# A nanobody against a bacterial toxin

The target, a bacterial toxin: MDKIIRWDEAKNQLLQLQRVVSFEEVLNHIEQGTVLNRLMHPNREKYPHQEIFVVEMKGYIWYVPFVENESEIFLKTIIPSRKLLKSFGGKKQ

The starting nanobody, numbered sequentially: QVQLVESGGGLVQAGDSLRLSCAASGRTVLIRTMAWFRQAPGKEREFVAAIEWFGPDTYYADSVRGRFTISKDNAKNTVNLRMNSLKSEDTAIYYCAASRRPNTRGIRDPAEYDYWGQGTQVTVSS

Here is the predicted structure of the unmutated complex.
């Protein structure tokens, strides 16, 4: 049984206005098998149970934090990849 | 949901090589591990090889280590098994399988795999 993919629609509208991306675009990548990667959230202290989908949209790389349980995946937000660089590249290149 | 389709099976002679391919489609982001199992007539299904889907690690049964190589292409959603130095003992139906869990403890256990292909026959004649 496939999990339900959900999100907060108010957040979705803000993402469309502010970043010109949407959770529907992310859903499309999930359904088509074109998500680039799936990672643990780098800020484990603040977000110990979140994972991140890596998606290419509009020519740019985005990180999509999410939480998952047995029945659903809940998409939290869509972040430009450079905002997480300190956690991913905190050591060296 | 994820669908898996194997290809590349056939009849070969001992010592030959063969390349199996497994195409995954659907919600492939759900896959954590891909594996090959095989089942010879009258025997239980046995583990052959596995690969992490979003990581670098590979695993092999002792009987195939050094002869078989598992590889993946995430862009094409495929997993391949290159089988070299084939022996008559390698004759079996080969199945592609996928697990939704990080499956390091149970990677060799068929019960830990959620999706299965239909299988492809490999026959090695002497």
């Amino acid at each position: 049984m496939d999990k339900i993919i959900r999100w907060d629609e108010a957040k979705n509208q803000l993402l469309q206005l502010q970043r010109v991306v949407s959770f529907e675009e992310v859903l499309n990548h999930i359904e088509q098998g074109t998500v680039l990667n799936r990672l643990m959230h780098p800020n484990r202290e603040k977000y110990p149970h979140q994972e991140i989908f890596v998606v290419e949209m509009k020519g740019y790389i985005w990180y999509v934090p999410f939480v998952e349980n047995e029945s659903e995946i809940f998409l939290k937000t869509i972040i430009p990849s450079r905002k997480l660089l300190k956690s991913f590249g905190g050591k060296k290149q | 949901q994820v669908q898996l389709v194997e290809s590349g099976g056939g009849l070969v002679q001992a010592g030959d090589s063969l390349r199996l391919s497994c195409a995954a489609s659907g919600r492939t982001v759900l896959i954590r591990t891909m594996a090959w199992f095989r089942q010879a007539p009258g025997k239980e299904r046995e583990f052959v090889a596995a690969i992490e889907w979003f990581g670098p690690d590979t695993y092999y049964a002792d009987s195939v280590r050094g002869r078989f190589t598992i590889s993946k292409d995430n862009a094409k959603n495929t997993v391949n098994l290159r089988m070299n130095s084939l022996k008559s003992e390698d004759t079996a139906i080969y199945y592609c399988a996928a697990s939704r869990r990080p499956n390091t403890r149970g990677i060799r256990d068929p019960a830990e795999y959620d999706y299965w292909g239909q299988g492809t026959q490999v026959t090695v004649s002497s």

All structures and binding effects here are predictions, not measurements, and may be mistaken.

## CDR1 and its neighbouring loops

Problem 1. What do the binder mutations L30N in CDR1 and R100T in CDR3 do?

Solution. Predicted binding is weaker, so the starting design remains the incumbent. L30 lightly touched target D2, R38 and I73, and R100 grazed target M1. The variant cannot be placed reliably, and neither mutation can be blamed alone.

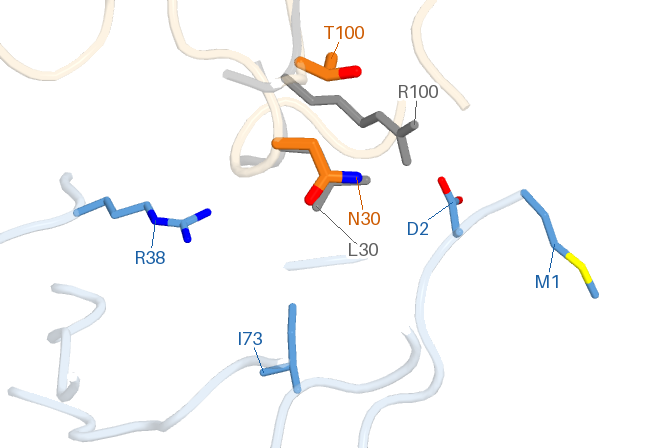
L30N and R100T near target M1, D2, R38 and I73, with old side chains gray, new ones orange and target residues blue. Here and below, any dashes link polar atoms that lie close in one sampled model; the text counts only contacts that most of the models share.

Problem 2. How does G26Y in CDR1 fare with F54L in CDR2?

Solution. The pair is expected to hurt, and its placement is uncertain. G26 skimmed target I30 through G33, where tyrosine may not fit. Leucine also lacks the ring that F54 laid against target N37 and R38.

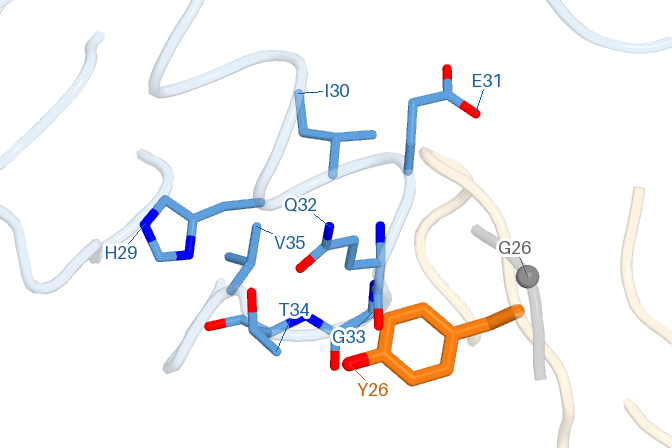
G26Y overlaid on the earlier pose, beside target H29 through V35.

Problem 3. What follows from R27V in CDR1?

Solution. It is predicted to be tolerated, but is not kept. R27 lay against target D2, I5, I30 and E31, salt-bridged to both acids and hydrogen-bonded to the target K3 backbone. Valine only brushes I30 and E31, and binder Q1 loses its backbone bond to target D2. A new hydrogen bond from binder R100 to the target M1 backbone may partly compensate.

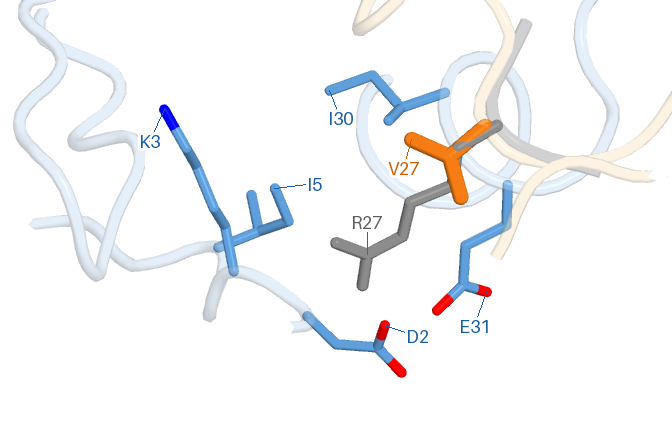
R27V beside target D2, K3, I5, I30 and E31.

Problem 4. What about T33A in CDR1 with R105S in CDR3?

Solution. Predicted binding is about the same, and the incumbent stays. Neither position holds a steady contact before or after, although binder R27 stops resting against target D2.

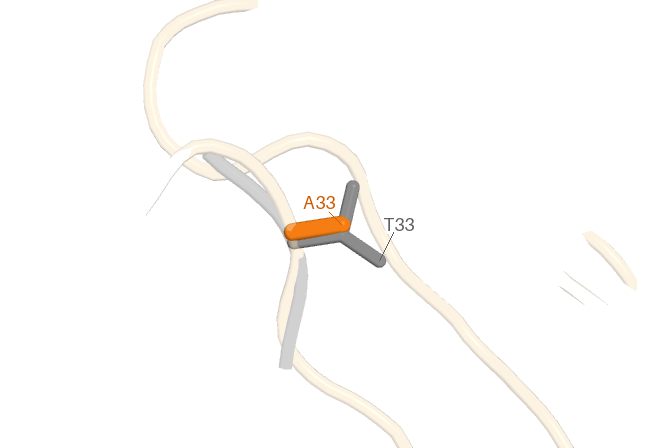
T33A, with no target residue close enough to draw.

Problem 5. Does V29I in CDR1 help or hurt?

Solution. It is predicted to be damaging, leaving no dependable pose. V29 sat against target V35 and F53 while its backbone hydrogen-bonded to target R38. Isoleucine is also hydrophobic, so its extra bulk is the likely problem.

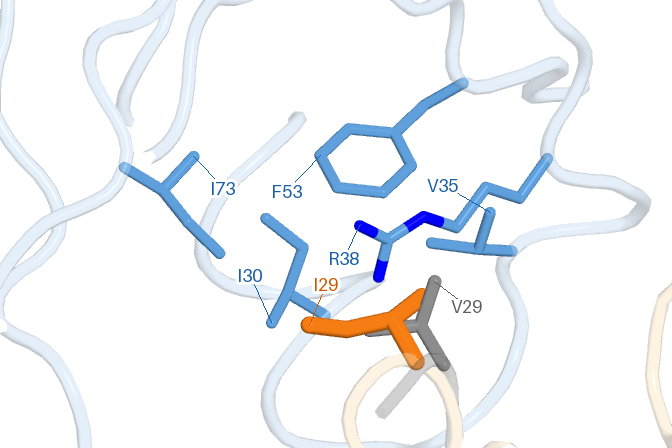
V29I among target I30, V35, R38, F53 and I73.

Problem 6. How do R27N and T28D affect CDR1?

Solution. The variant is predicted to bind worse, with no settled placement. Asparagine cannot make arginine's salt bridges. T28 only grazed target G33, but aspartate there may bring unwelcome negative charge near target E31.

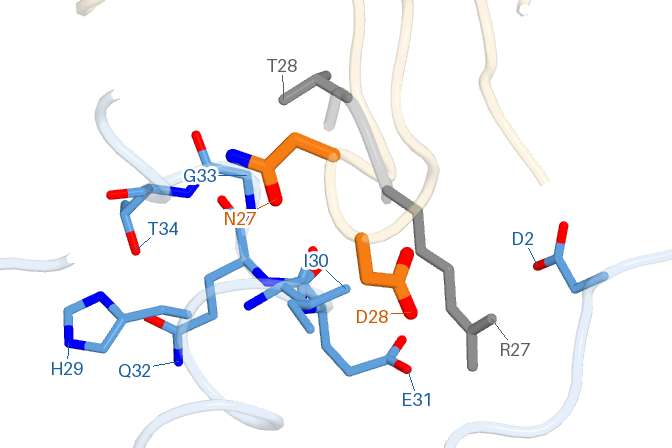
R27N and T28D overlaid on the earlier pose, near target D2 and H29 through T34.

Problem 7. What happens with R27K and L30A, both in CDR1?

Solution. This pair is inferior by the score, and its contacts are uncertain. Lysine keeps the charge without arginine's flat hydrogen-bonding group, while alanine shortens the reach toward target I73. Either could matter.

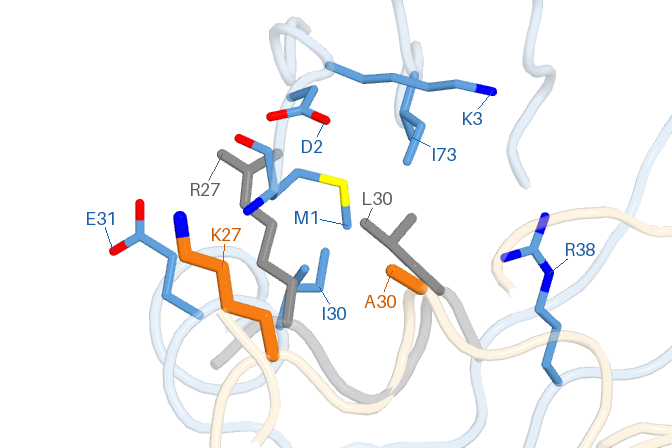
R27K and L30A near target D2, E31, R38 and I73.

Problem 8. How does R27I in CDR1 combine with R100Y in CDR3?

Solution. Predicted binding hardly changes, and neither is kept. I27 just reaches target I30, Y100 finds no steady partner, and binder Q1 trades its hydrogen bond with target D2 for one to the target K3 backbone. As in round 3, the salt bridges seem dispensable when a branched hydrophobic residue takes over.

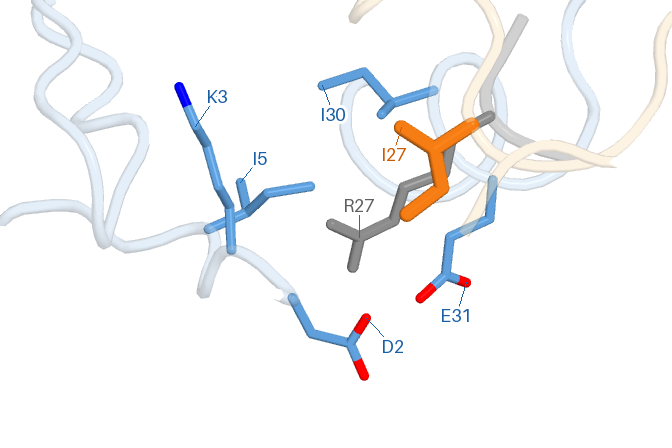
R27I beside target D2, K3, I5, I30 and E31.

Problem 9. What does R105S in CDR3 do alone?

Solution. It is predicted to be tolerated, without displacing the incumbent. Neither arginine nor serine steadily engages the target, consistent with round 4.

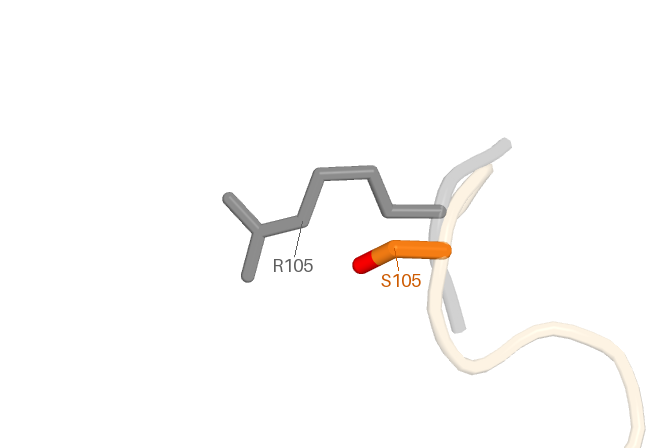
R105S, with no target residue within drawing range.

## CDR2 and CDR1

Problem 10. What is the effect of F54I in CDR2?

Solution. Predicted binding is weaker, and the pose becomes unreliable. Hydrophobicity alone seems insufficient here: a flat ring probably fits against target N37 and R38 better than a branched chain.

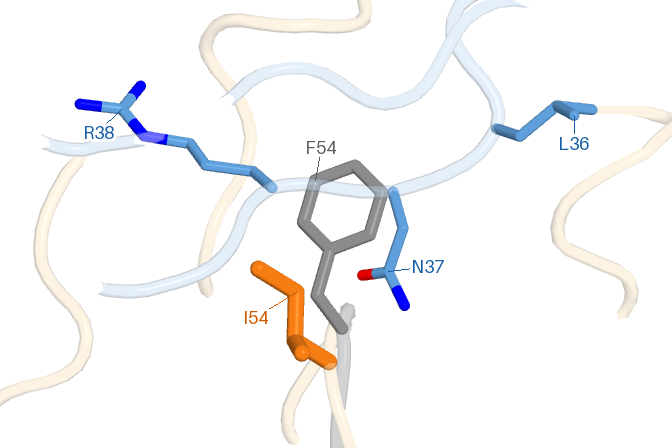
F54I overlaid on the earlier pose, beside target L36, N37 and R38.

Problem 11. How do R27G in CDR1 and F54W in CDR2 fare?

Solution. Together they are expected to hurt, and no clear pose emerges. Glycine removes the side chain that reached target I30 and E31, while tryptophan enlarges the ring that met target R38. This round cannot separate the effects.

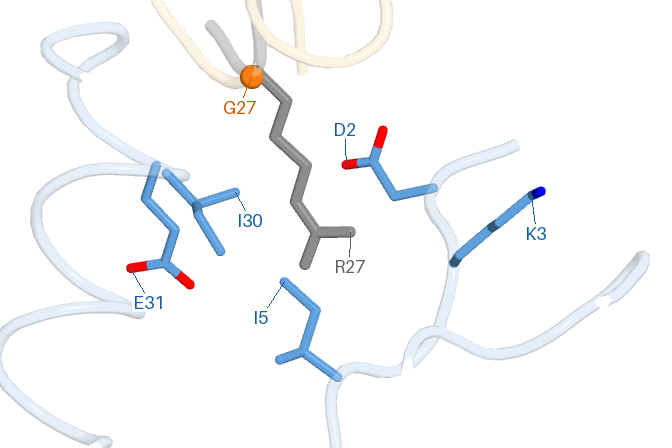
R27G beside target D2, K3, I5, I30 and E31.

Problem 12. What if L30H in CDR1 accompanies F54L?

Solution. The design is predicted to bind worse and cannot be confidently positioned. Losing the ring at 54 is a plausible cause, but polar histidine may also be a poor neighbour for target I73.

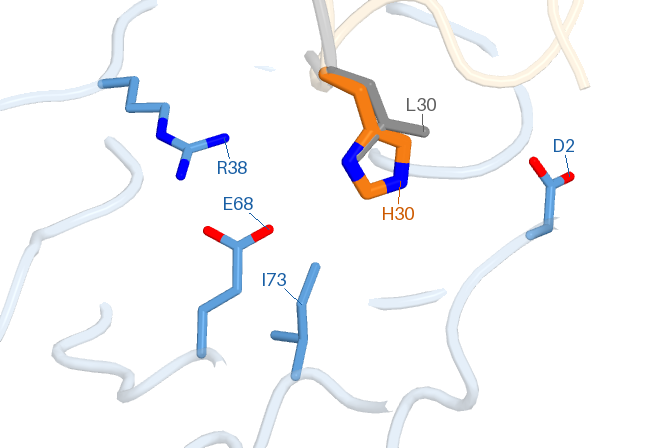
L30H overlaid on the earlier pose, near target D2, R38, E68 and I73.

Problem 13. What comes of G26K in CDR1 with F54H?

Solution. The combination is predicted to be damaging, with its geometry unresolved. Lysine adds bulk where glycine approached target G33, and histidine offers target N37 and R38 a smaller, more polar ring. Either may be responsible.

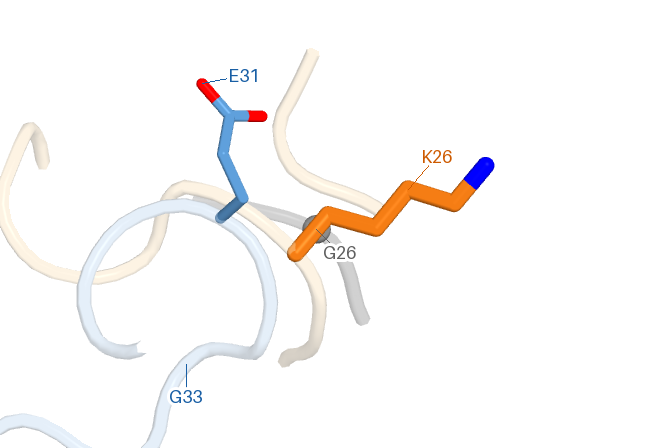
G26K near target E31 and G33.

Problem 14. How do the adjacent CDR1 mutations G26H and R27I behave?

Solution. They are inferior by the score and yield no trustworthy pose. Because R27I was tolerated in round 8, suspicion falls on G26H. The loop may need glycine to pass close to target I30 through G33.

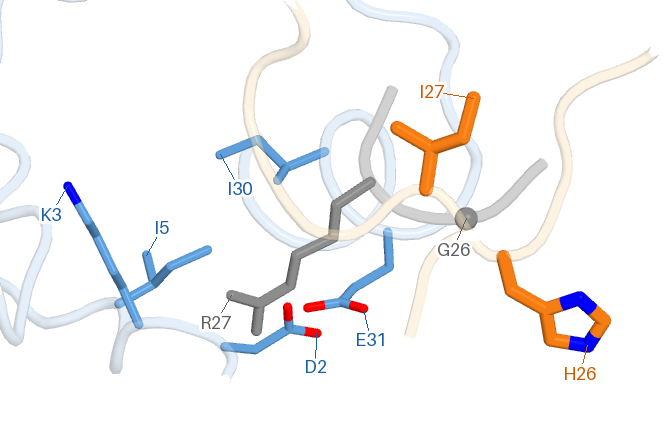
G26H and R27I overlaid on the earlier pose, near target D2, I5, I30 and E31.

Problem 15. Does V29A in CDR1 help or hurt?

Solution. It is predicted to bind better and becomes the incumbent. Alanine keeps the contacts with target V35 and F53 and the backbone hydrogen bond to target R38, so contacts alone do not explain the gain. Taken with V29I, the result suggests a tight site where a smaller residue sits more easily.

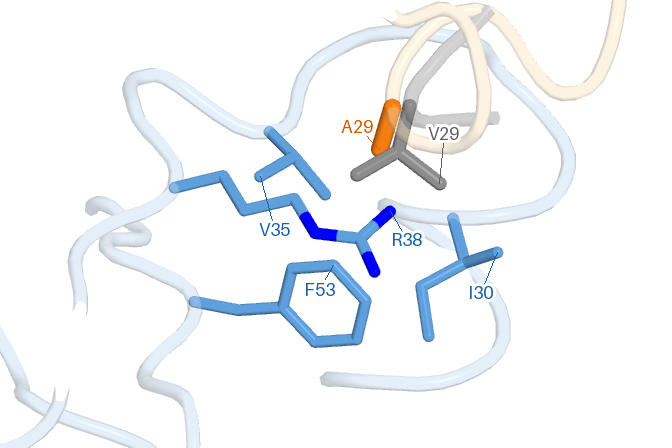
V29A among target I30, V35, R38 and F53.

## CDR3 and CDR2

Problem 16. With A29 in place, what do R100H and Y115L in CDR3 do?

Solution. They are predicted to be advantageous, and both carry forward. Position 100 has no steady contact before or after, leucine drops Y115's light touch on target D2, and binder T28 loses a hydrogen bond to the target G33 backbone. These changes leave the gain unexplained.

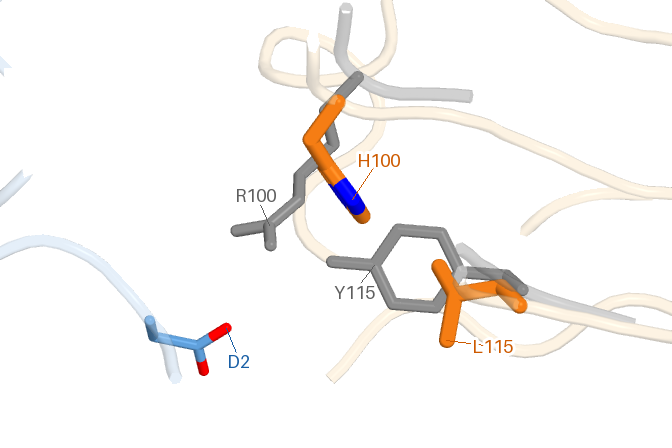
R100H and Y115L, shown with target D2.

Problem 17. How does the incumbent respond to F54Q in CDR2?

Solution. Predicted binding is far weaker. Glutamine still rests against target R38 but no longer against N37, suggesting that a flexible amide cannot replace the ring's broad face.

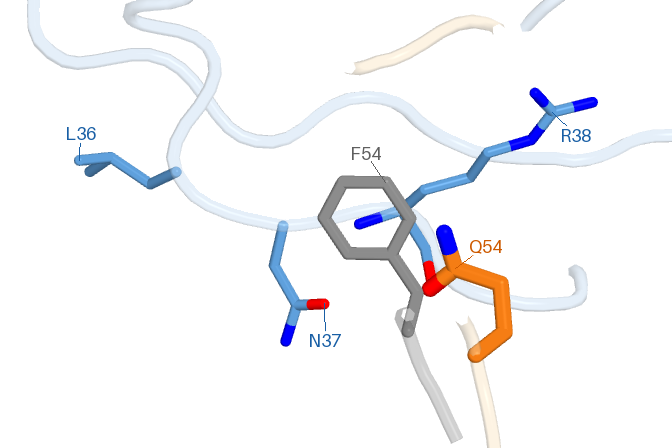
F54Q beside target L36, N37 and R38.

Problem 18. And what about F54R?

Solution. It is predicted to bind far worse, with no credible placement. Besides removing the ring, it puts positive charge near target R38, which probably repels it.

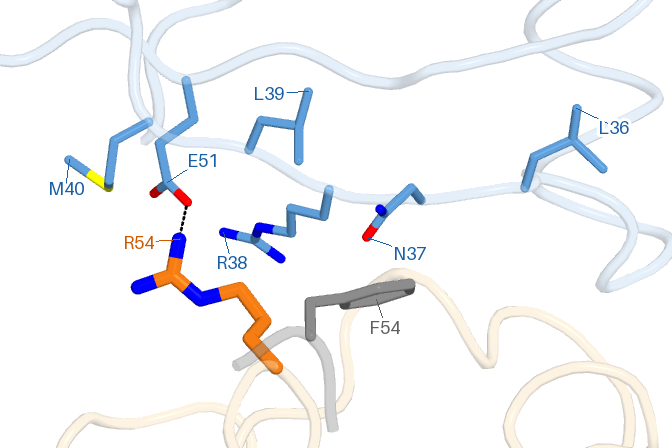
F54R near target L36 through M40 and E51.

Problem 19. What do H100T and P102V do in CDR3?

Solution. Predicted binding is stronger, and both are kept. Neither old residue had a steady contact. Now T100 brushes target K3 and E68, and V102 nestles against target E68, N69 and E70. Valine's added contact surface, or a loop freed from proline, may explain the gain, but neither mutation is isolated.

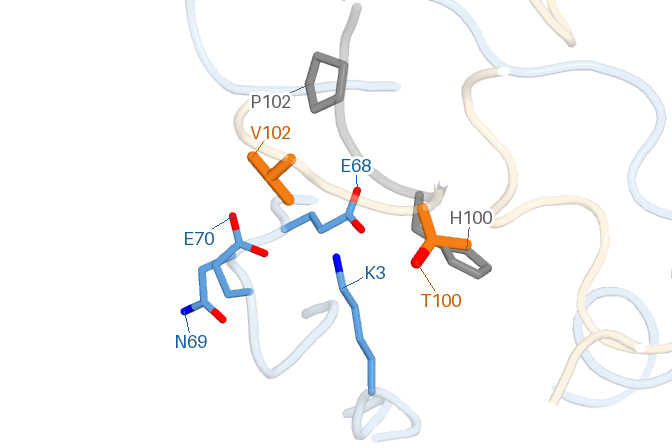
H100T and P102V near target K3, E68, N69 and E70, with the old binder overlaid on the new pose.

## The whole interface

The best design carries V29A, R100T, P102V and Y115L. It is predicted to bind far better than the start, with moderate confidence in the modelled interface.

Its sequence: QVQLVESGGGLVQAGDSLRLSCAASGRTALIRTMAWFRQAPGKEREFVAAIEWFGPDTYYADSVRGRFTISKDNAKNTVNLRMNSLKSEDTAIYYCAASTRVNTRGIRDPAEYDLWGQGTQVTVSS

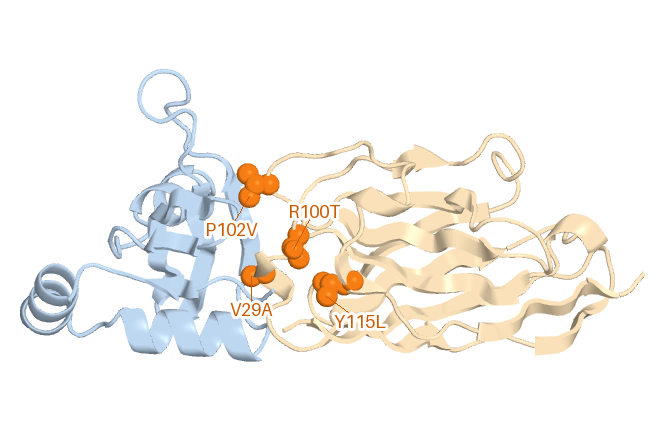
The final complex, with the target pale blue, the binder pale orange and mutated side chains as orange spheres.

The predictions favor a close-fitting CDR1. G26 hydrogen-bonds backbone to backbone with target G33, small A29 sits against target V35 and F53, and hydrophobic L30 meets target I73. R27 salt-bridges to target E31, though valine or isoleucine can be tolerated there.

In CDR2 they favor phenylalanine at 54, against target N37 and R38. In CDR3 they favor T100 together with V102, whose compact hydrophobic side chain meets target E68 through E70. Binder Q1 and N77 hydrogen-bond to target D2 and G33 respectively, and binder R32 salt-bridges to target E51 and E68, but these positions are untested.

The predictions argue against extra bulk at binder position 29 and against aliphatic, polar or positive replacements at 54. Less firmly, since the evidence comes from paired mutations, they also discourage enlarging G26 or replacing L30.